# Review of an antibody Fv designed against a YdbC family protein

The target was a YdbC family protein from Ileibacterium valens.

Target sequence: MREFNYKVIKDLGVISESGDCVKKVCLISFNDRNPKIDIRSWKGDQMCKGILLSHEEAAVLRDILQSLEL

Starting Fv, numbered sequentially along each chain: VH: QVQLVQSGAEVKKPGSSVKVSCKASGGTIRYYVVGWVRQAPGQGLEWVGSVLPIFDVVNYARKFQGRVTITADKSSNIAYMELTSLRFEDTAVYYCARRKLKDDDDDDDDSAYGETVWGQGTTVTVSS VL: QSALTQPPSASGSPGQSVTISCTGTYNDKVNMNAVSWYQQHAGKVPKLMIFEVSKRPSGVPDRFSGSKSGNTASLTVSGLQAEDEADYYCSSPYGGPLGQVFGGGTKLTVL

Predicted complex (target, then binder):
Amino acid sequence: MREFNYKVIKDLGVISESGDCVKKVCLISFNDRNPKIDIRSWKGDQMCKGILLSHEEAAVLRDILQSLEL
Amino acid sequence: QVQLVQSGAEVKKPGSSVKVSCKASGGTIRYYVVGWVRQAPGQGLEWVGSVLPIFDVVNYARKFQGRVTITADKSSNIAYMELTSLRFEDTAVYYCARRKLKDDDDDDDDSAYGETVWGQGTTVTVSS
Amino acid sequence: QSALTQPPSASGSPGQSVTISCTGTYNDKVNMNAVSWYQQHAGKVPKLMIFEVSKRPSGVPDRFSGSKSGNTASLTVSGLQAEDEADYYCSSPYGGPLGQVFGGGTKLTVL
Repeated sequence: MREFNYKVIKDLGVISESGDCVKKVCLISFNDRNPKIDIRSWKGDQMCKGILLSHEEAAVLRDILQSLEL
Repeated sequence: QVQLVQSGAEVKKPGSSVKVSCKASGGTIRYYVVGWVRQAPGQGLEWVGSVLPIFDVVNYARKFQGRVTITADKSSNIAYMELTSLRFEDTAVYYCARRKLKDDDDDDDDSAYGETVWGQGTTVTVSS
Repeated sequence: QSALTQPPSASGSPGQSVTISCTGTYNDKVNMNAVSWYQQHAGKVPKLMIFEVSKRPSGVPDRFSGSKSGNTASLTVSGLQAEDEADYYCSSPYGGPLGQVFGGGTKLTVL
């Protein structure tokens, strides 16, 4: 079971706000490990659903999203 | 085979600033924490601050907040530490060190964790 | 005051074992599961001896071992040799992965 000790290293930006929930991209370290890019919903200081990406995975996601006509 | 080579000794007056460089060869600093640690004469090791170059994030010891700036130039593979408003008690040897942080999906083999490398140290003397 | 406390000195005779302690005294920022130990001979740069409590880097003799019990990490040097005479520092991440704290250091004397 993964320990739930984390540190937000940097708030990279807000994706959207809806009600009291904010979707953000953050740089987060769990258990003092190498910081990773986190895409997640937050309710105040409460961590909600999200996904943690390595810098390599984030770069691939960037390329995938750039190929779309949004 | 990573080596960290630091800039030469400095003699400074109180109230001035010093900027120490730390150049890596045989490996990159991009994905590693580059920390700065000082040691005053006859004293122990004291952490000053660190940078993680890939994300350009820093953390400074509270004691140095407001007086220290740590940067990294990923393209030249050089980290820097600048300390301002120098005092006599800032006289020390300043070391840079490259540390690898554990990844979640890293194999637990020793090679991933045995990569701490120290520079040779830079003596900074604050004297009037 | 450091968040890691070490005894200022330790000693032993050749062939004996010596244990150096490192206790977290301000532990909401200290990570005792990630303690490292550094050896520093006079006038030399520090050398990593132990990381993550008990792991040895390549090239460090197995007579250097690390352990932890509760909030105290320990470095044990068995088969003590003259060249083990040095200062030893424990270290931990502090306030996150980029932060670091050192103990005050222990001067190990070989009698």

All structures here were computed models, and the binding outcomes were predicted from them rather than measured.

## Heavy-chain Leu101Phe and light-chain Asn31Gly

Heavy-chain Leu101Phe with light-chain Asn31Gly left the predicted hold on the target far looser than that of the parent, the starting Fv. In the parent, Leu101 in CDR-H3 rested against target Asn34, while Asn31 in CDR-L1 touched and hydrogen-bonded to target Asp32. The mutant could not be placed reliably, so its contacts were unknown. The phenyl ring may have been too bulky, and glycine had no side chain to offer a hydrogen bond, but the two effects could not be separated.

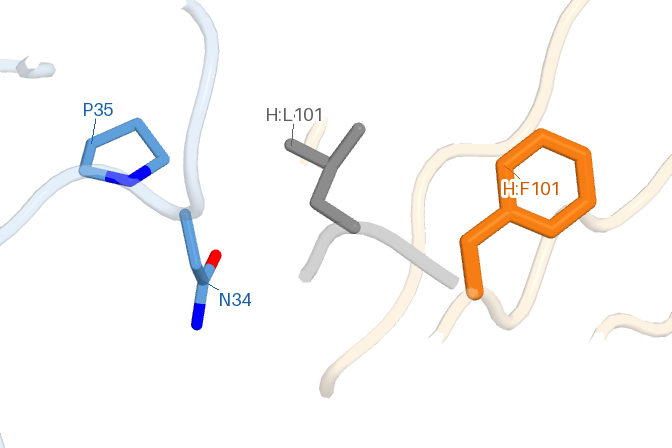
Heavy-chain Leu101Phe is laid onto the parent's pose, with the old side chain gray, the new one orange, and target Asn34 and Pro35 blue. These views use one predicted model apiece and draw its polar contacts as dashes; the text follows the consensus of the predictions, so the two can differ.

## Heavy-chain Leu52Ile and Leu101Ile

With heavy-chain Leu52Ile and Leu101Ile, the Fv was predicted to bind far less tightly than the parent. Leu52 in CDR-H2 had lain against target Pro35, and Leu101 against target Asn34. Again the model gave no dependable placement. Isoleucine branches closer to the backbone than leucine, so the fit to this target loop may have depended on shape at one or both positions.

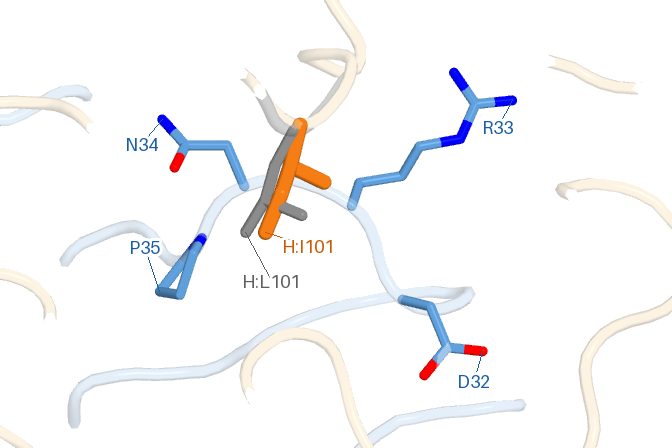
Heavy-chain Leu101Ile is shown with target Asp32, Arg33, Asn34 and Pro35.

## Heavy-chain Asp104Gly and light-chain Pro97Leu

The modelled grip of the mutant carrying heavy-chain Asp104Gly and light-chain Pro97Leu loosened. Asp104 in CDR-H3 had only grazed target Arg33, Lys36 and Leu52, and glycine grazed Arg33 alone. In CDR-L3, Leu97 kept proline's contacts with target Ile9, Ser29, Asp32 and Pro35 and added a backbone hydrogen bond to Asp32.

Elsewhere, heavy-chain Phe55 gained a backbone hydrogen bond to target Lys10 and contact with Pro35 but left His55, and heavy-chain Val57 left target Lys10 and Leu27. This rearrangement may have cost more than the new bonds returned.

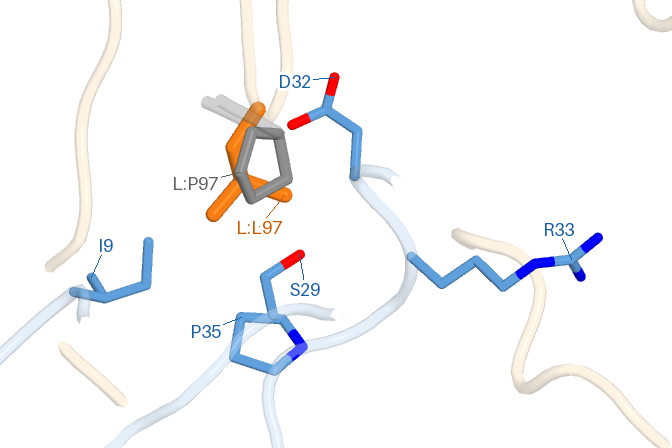
Light-chain Pro97Leu is shown with target Ile9, Ser29, Asp32, Arg33 and Pro35.

## Heavy-chain Phe55Trp and light-chain Pro93Asn

Relative to the parent, heavy-chain Phe55Trp with light-chain Pro93Asn made the Fv a better predicted binder, and this mutant became the parent. Trp55 in CDR-H2 met target Leu27, Ile37 and His55 as phenylalanine had, and its larger ring plausibly covered this mostly nonpolar patch more fully. Asn93 in CDR-L3 kept proline's contact with target Asp32, while nearby light-chain Gly95 gained a backbone hydrogen bond to target Lys7. Either replacement could have contributed.

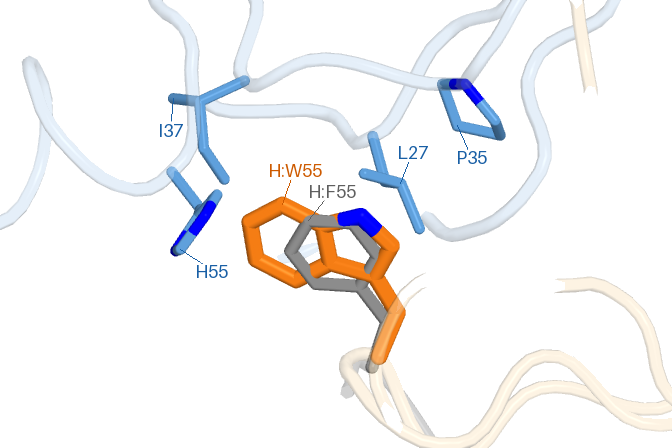
Heavy-chain Phe55Trp is shown with target Leu27, Pro35, Ile37 and His55.

## Heavy-chain Tyr31Asn and Trp55Leu

The mutant with heavy-chain Tyr31Asn and Trp55Leu was computed to bind far more weakly than the parent. Tyr31 in CDR-H1 had leaned on target His55, whereas asparagine found no lasting contact. Leu55 kept target Leu27 and His55 but touched Pro35 instead of Ile37, and the bond from light-chain Gly95 to target Lys7 disappeared. Removing two aromatic rings probably left the surface around target His55 poorly covered.

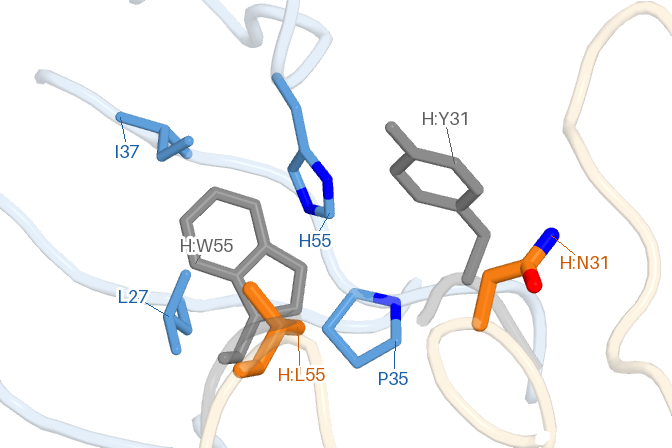
Heavy-chain Trp55Leu and Tyr31Asn are shown with target Leu27, Pro35, Ile37 and His55.

## Heavy-chain Leu52Pro and Lys102Arg

Under heavy-chain Leu52Pro and Lys102Arg, the predicted interface became weaker. Proline gave up leucine's contact with target Pro35. Arg102 in CDR-H3 behaved like lysine, lying against target Arg33 despite their shared positive charge and keeping a hydrogen bond between its backbone and that of target Asn34. The lost Pro35 contact was the more visible explanation, though arginine could also have carried a cost.

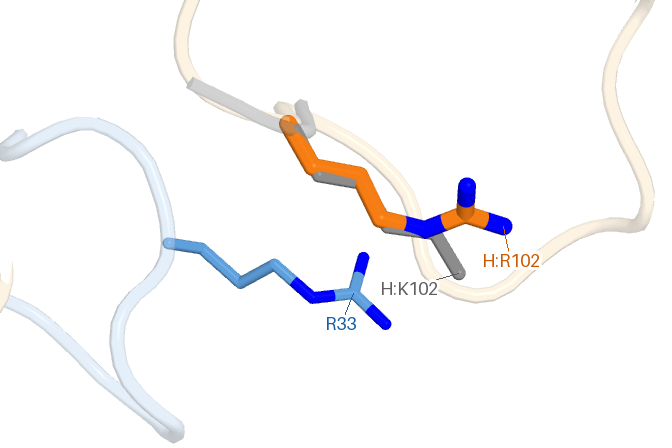
Heavy-chain Lys102Arg is shown with target Arg33.

## Heavy-chain Asp104Asn and Asp107Asn

Heavy-chain Asp104Asn and Asp107Asn left the predicted hold about as it was, and the parent was kept. In this parent, Asp104 formed a salt bridge with target Arg33; asparagine stayed in contact but lost the charge pairing. Position 107, also in CDR-H3, had no stable contact in either form. Neither charge seemed essential, perhaps because water competes well for such polar groups.

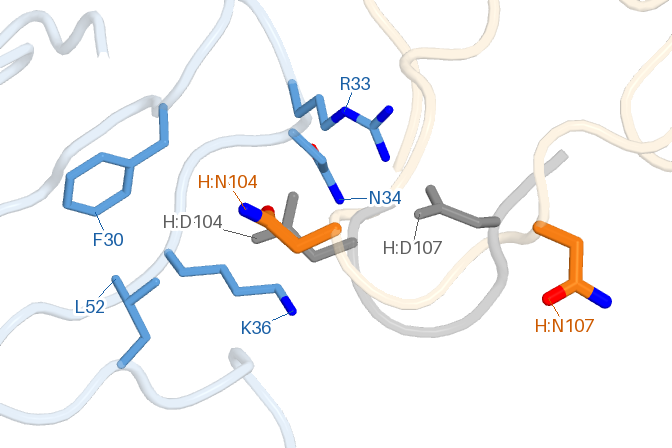
Heavy-chain Asp104Asn and Asp107Asn are shown with target Phe30, Arg33, Asn34, Lys36 and Leu52.

## Heavy-chain Val58Thr and light-chain Asn93Pro

With heavy-chain Val58Thr and light-chain Asn93Pro, the Fv was predicted to bind about as tightly as the parent, which was retained. Position 58 in CDR-H2 made no persistent contact before or after, and the restored Pro93 touched target Asp32 as asparagine had. This suggested that heavy-chain Trp55 mattered more in the earlier gain, although the accompanying Val58Thr prevented a clean comparison.

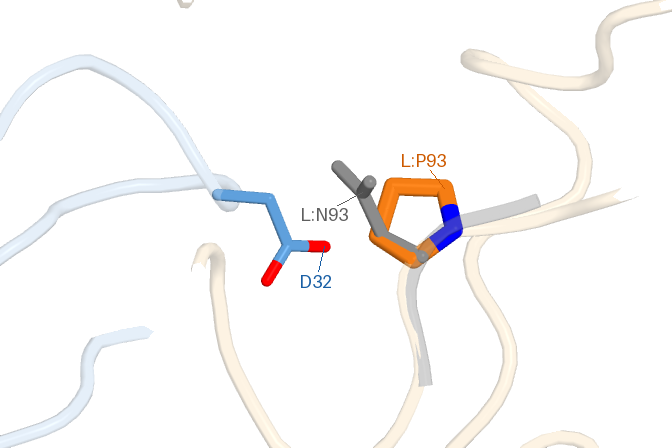
Light-chain Asn93Pro is shown with target Asp32.

## Heavy-chain Val57Ile and light-chain Pro97Ser

The computed grip of the mutant with heavy-chain Val57Ile and light-chain Pro97Ser loosened. Val57 in CDR-H2 had touched target Ile9, Lys10 and Leu27, but isoleucine reached only Ile9. Pro97 had covered target Ile9, Ser29 and Asp32, but serine kept only Asp32. Light-chain Asn93 also lost target Asp32. A new backbone hydrogen bond from heavy-chain Trp55 to target Lys10 apparently could not offset the thinner packing over the target's strands.

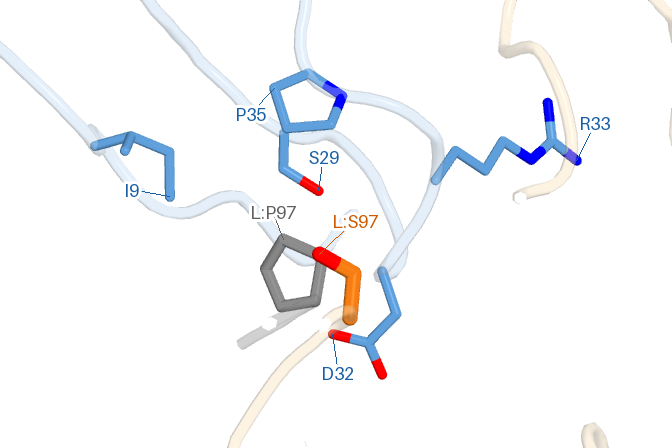
Light-chain Pro97Ser is shown with target Ile9, Ser29, Asp32, Arg33 and Pro35.

## Heavy-chain Asp104Lys

Relative to the parent, heavy-chain Asp104Lys gave a roughly equivalent predicted binder and was not carried forward. Aspartate's packing and salt bridge with target Arg33 gave way to a glancing contact. Since even a charge reversal was tolerated, that bridge probably contributed little.

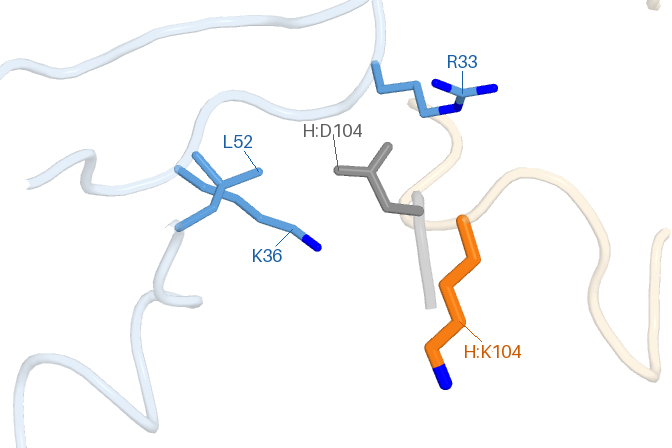
Heavy-chain Asp104Lys is shown with target Arg33, Lys36 and Leu52.

## Heavy-chain Trp55Asn

Evaluated alone, heavy-chain Trp55Asn was predicted to bind far more weakly than the parent. Asparagine still touched target Leu27 and formed a hydrogen bond to His55, but lost the ring's packing against Ile37 and His55. This single replacement showed the importance of the position, and suggested that a polar bond could not substitute for broad nonpolar contact.

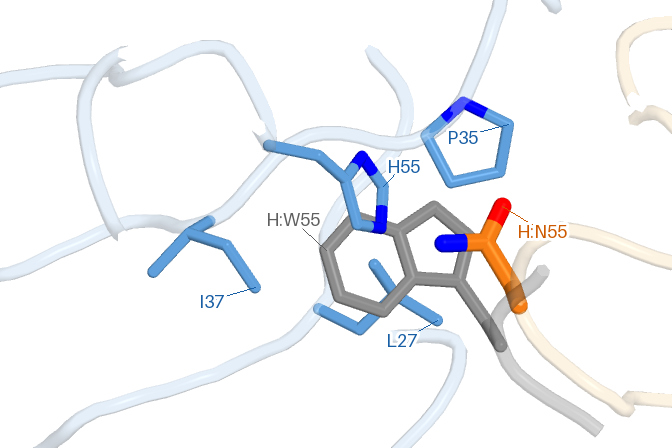
Heavy-chain Trp55Asn is shown with target Leu27, Pro35, Ile37 and His55.

## Heavy-chain Leu52Tyr and light-chain Gly95Asp

Under heavy-chain Leu52Tyr and light-chain Gly95Asp, the modelled interface became stronger, and this mutant became the parent. Tyrosine preserved leucine's contact with target Pro35 and added both packing and a hydrogen bond with Asn34, as suits a ring tipped with a hydroxyl. In CDR-L3, Asp95 exchanged glycine's backbone hydrogen bond to target Lys7 for a salt bridge. Both were plausible gains, and neither was tested alone.

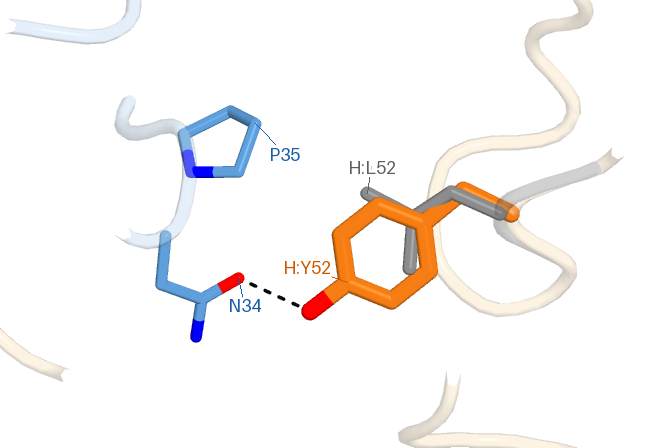
Heavy-chain Leu52Tyr is shown with target Asn34 and Pro35.

## Heavy-chain Asp104Lys in the Tyr52 parent

Heavy-chain Asp104Lys left the predicted hold of the new parent essentially as it was, and was not kept. Here Asp104 had rested on target Arg33 and paired with Lys36, whereas lysine only brushed Arg33. Light-chain Glu52 gained a salt bridge with target Arg33, which may have compensated, although position 104 had already tolerated lysine without it.

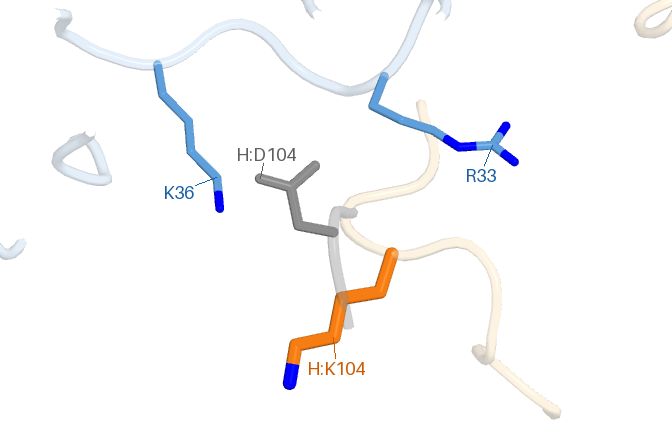
Heavy-chain Asp104Lys is shown with target Arg33 and Lys36.

## Heavy-chain Tyr31Asp

With heavy-chain Tyr31Asp, the Fv was predicted to bind more tightly, and this mutant became the parent. By this stage Tyr31 no longer had a stable contact with the target, and aspartate made none either. The gain belonged to this one replacement, but the contacts did not explain it.

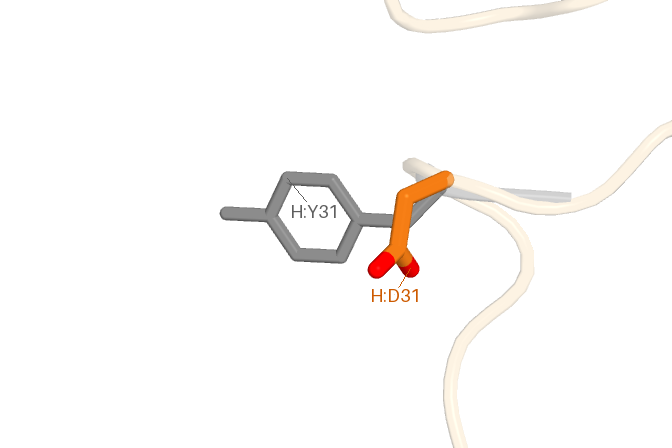
Heavy-chain Tyr31Asp is shown with no target residue near enough to draw.

## Heavy-chain Arg30Ser

The expected grip of the heavy-chain Arg30Ser mutant neither tightened nor loosened appreciably, so the parent stayed. Arg30 in CDR-H1 had only skimmed target His55, and serine made no lasting contact. There was probably little to lose at this edge of the interface.

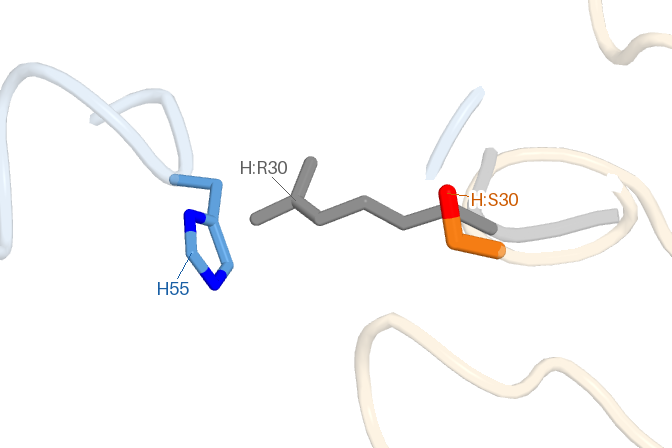
Heavy-chain Arg30Ser is shown with target His55.

## Heavy-chain Ile54Ser and Trp55Gln

Relative to the parent, heavy-chain Ile54Ser with Trp55Gln made the Fv a far poorer predicted binder. Ser54 in CDR-H2 lost isoleucine's contact with target His55. Gln55 touched target Leu27, Pro35 and His55 and hydrogen-bonded to Asn34, His55 and the backbone of Pro35. However, it lost target Ile37, and heavy-chain Val57 lost target Leu27. Once more, added hydrogen bonds seemed unable to replace nonpolar packing.

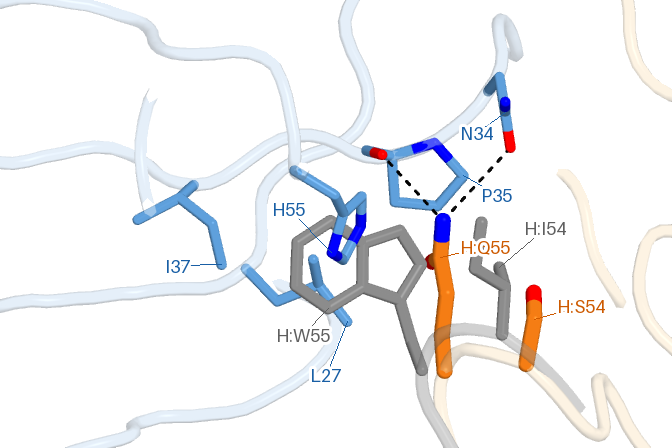
Heavy-chain Trp55Gln and Ile54Ser are shown with target Leu27, Asn34, Pro35, Ile37 and His55.

## The final design and what the predictions favored

The best design carried heavy-chain Tyr31Asp, Leu52Tyr and Phe55Trp with light-chain Pro93Asn and Gly95Asp. It was predicted to bind far better than the starting Fv, and its interface was modelled with confidence.

Final Fv: VH: QVQLVQSGAEVKKPGSSVKVSCKASGGTIRDYVVGWVRQAPGQGLEWVGSVYPIWDVVNYARKFQGRVTITADKSSNIAYMELTSLRFEDTAVYYCARRKLKDDDDDDDDSAYGETVWGQGTTVTVSS VL: QSALTQPPSASGSPGQSVTISCTGTYNDKVNMNAVSWYQQHAGKVPKLMIFEVSKRPSGVPDRFSGSKSGNTASLTVSGLQAEDEADYYCSSNYDGPLGQVFGGGTKLTVL

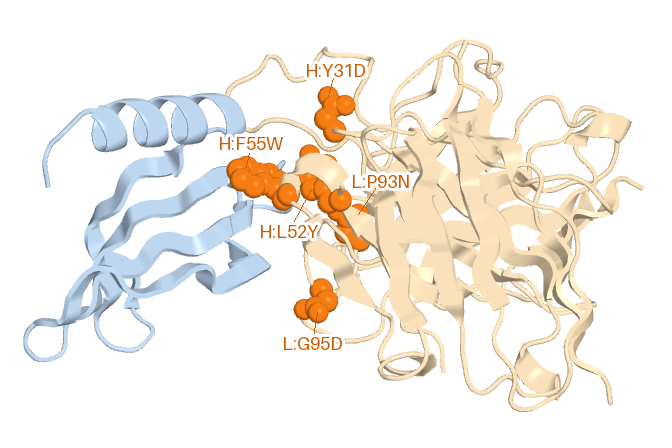
The whole final complex is shown with the target pale blue, the binder pale orange and the side chains that differ from the start as orange spheres.

Most clearly, the predictions favored a large aromatic residue at heavy-chain 55, covering target Leu27, Ile37 and His55. Every mutant with a nonaromatic residue there lost Ile37 and fared far worse. Heavy-chain Ile54 added nonpolar contact with target His55, while heavy-chain Val57 and light-chain Pro97 covered the strands around target Ile9, though these three were only changed in paired replacements.

Along the target loop from Asp32 to Pro35, the favored design combined close fit with hydrogen bonding. Heavy-chain Tyr52, Leu101 and the Lys102 backbone met target Asn34, heavy-chain Asp103 bonded to target Arg33 and Asn34, and light-chain Asn31 and Asn93 bonded to target Asp32. An acidic side chain at light-chain 95 paired with target Lys7, and aspartate was favored at heavy-chain 31 without an evident contact.

Heavy-chain positions 30, 58, 104 and 107 and light-chain 93 accepted some changes with little predicted effect. The predictions argued against trading nonpolar contact around heavy-chain 55 for hydrogen bonds. Less conclusively, because the evidence came from pairs, they also disfavored isoleucine or proline at heavy-chain 52, phenylalanine or isoleucine at heavy-chain 101, glycine at light-chain 31, and leucine or serine at light-chain 97.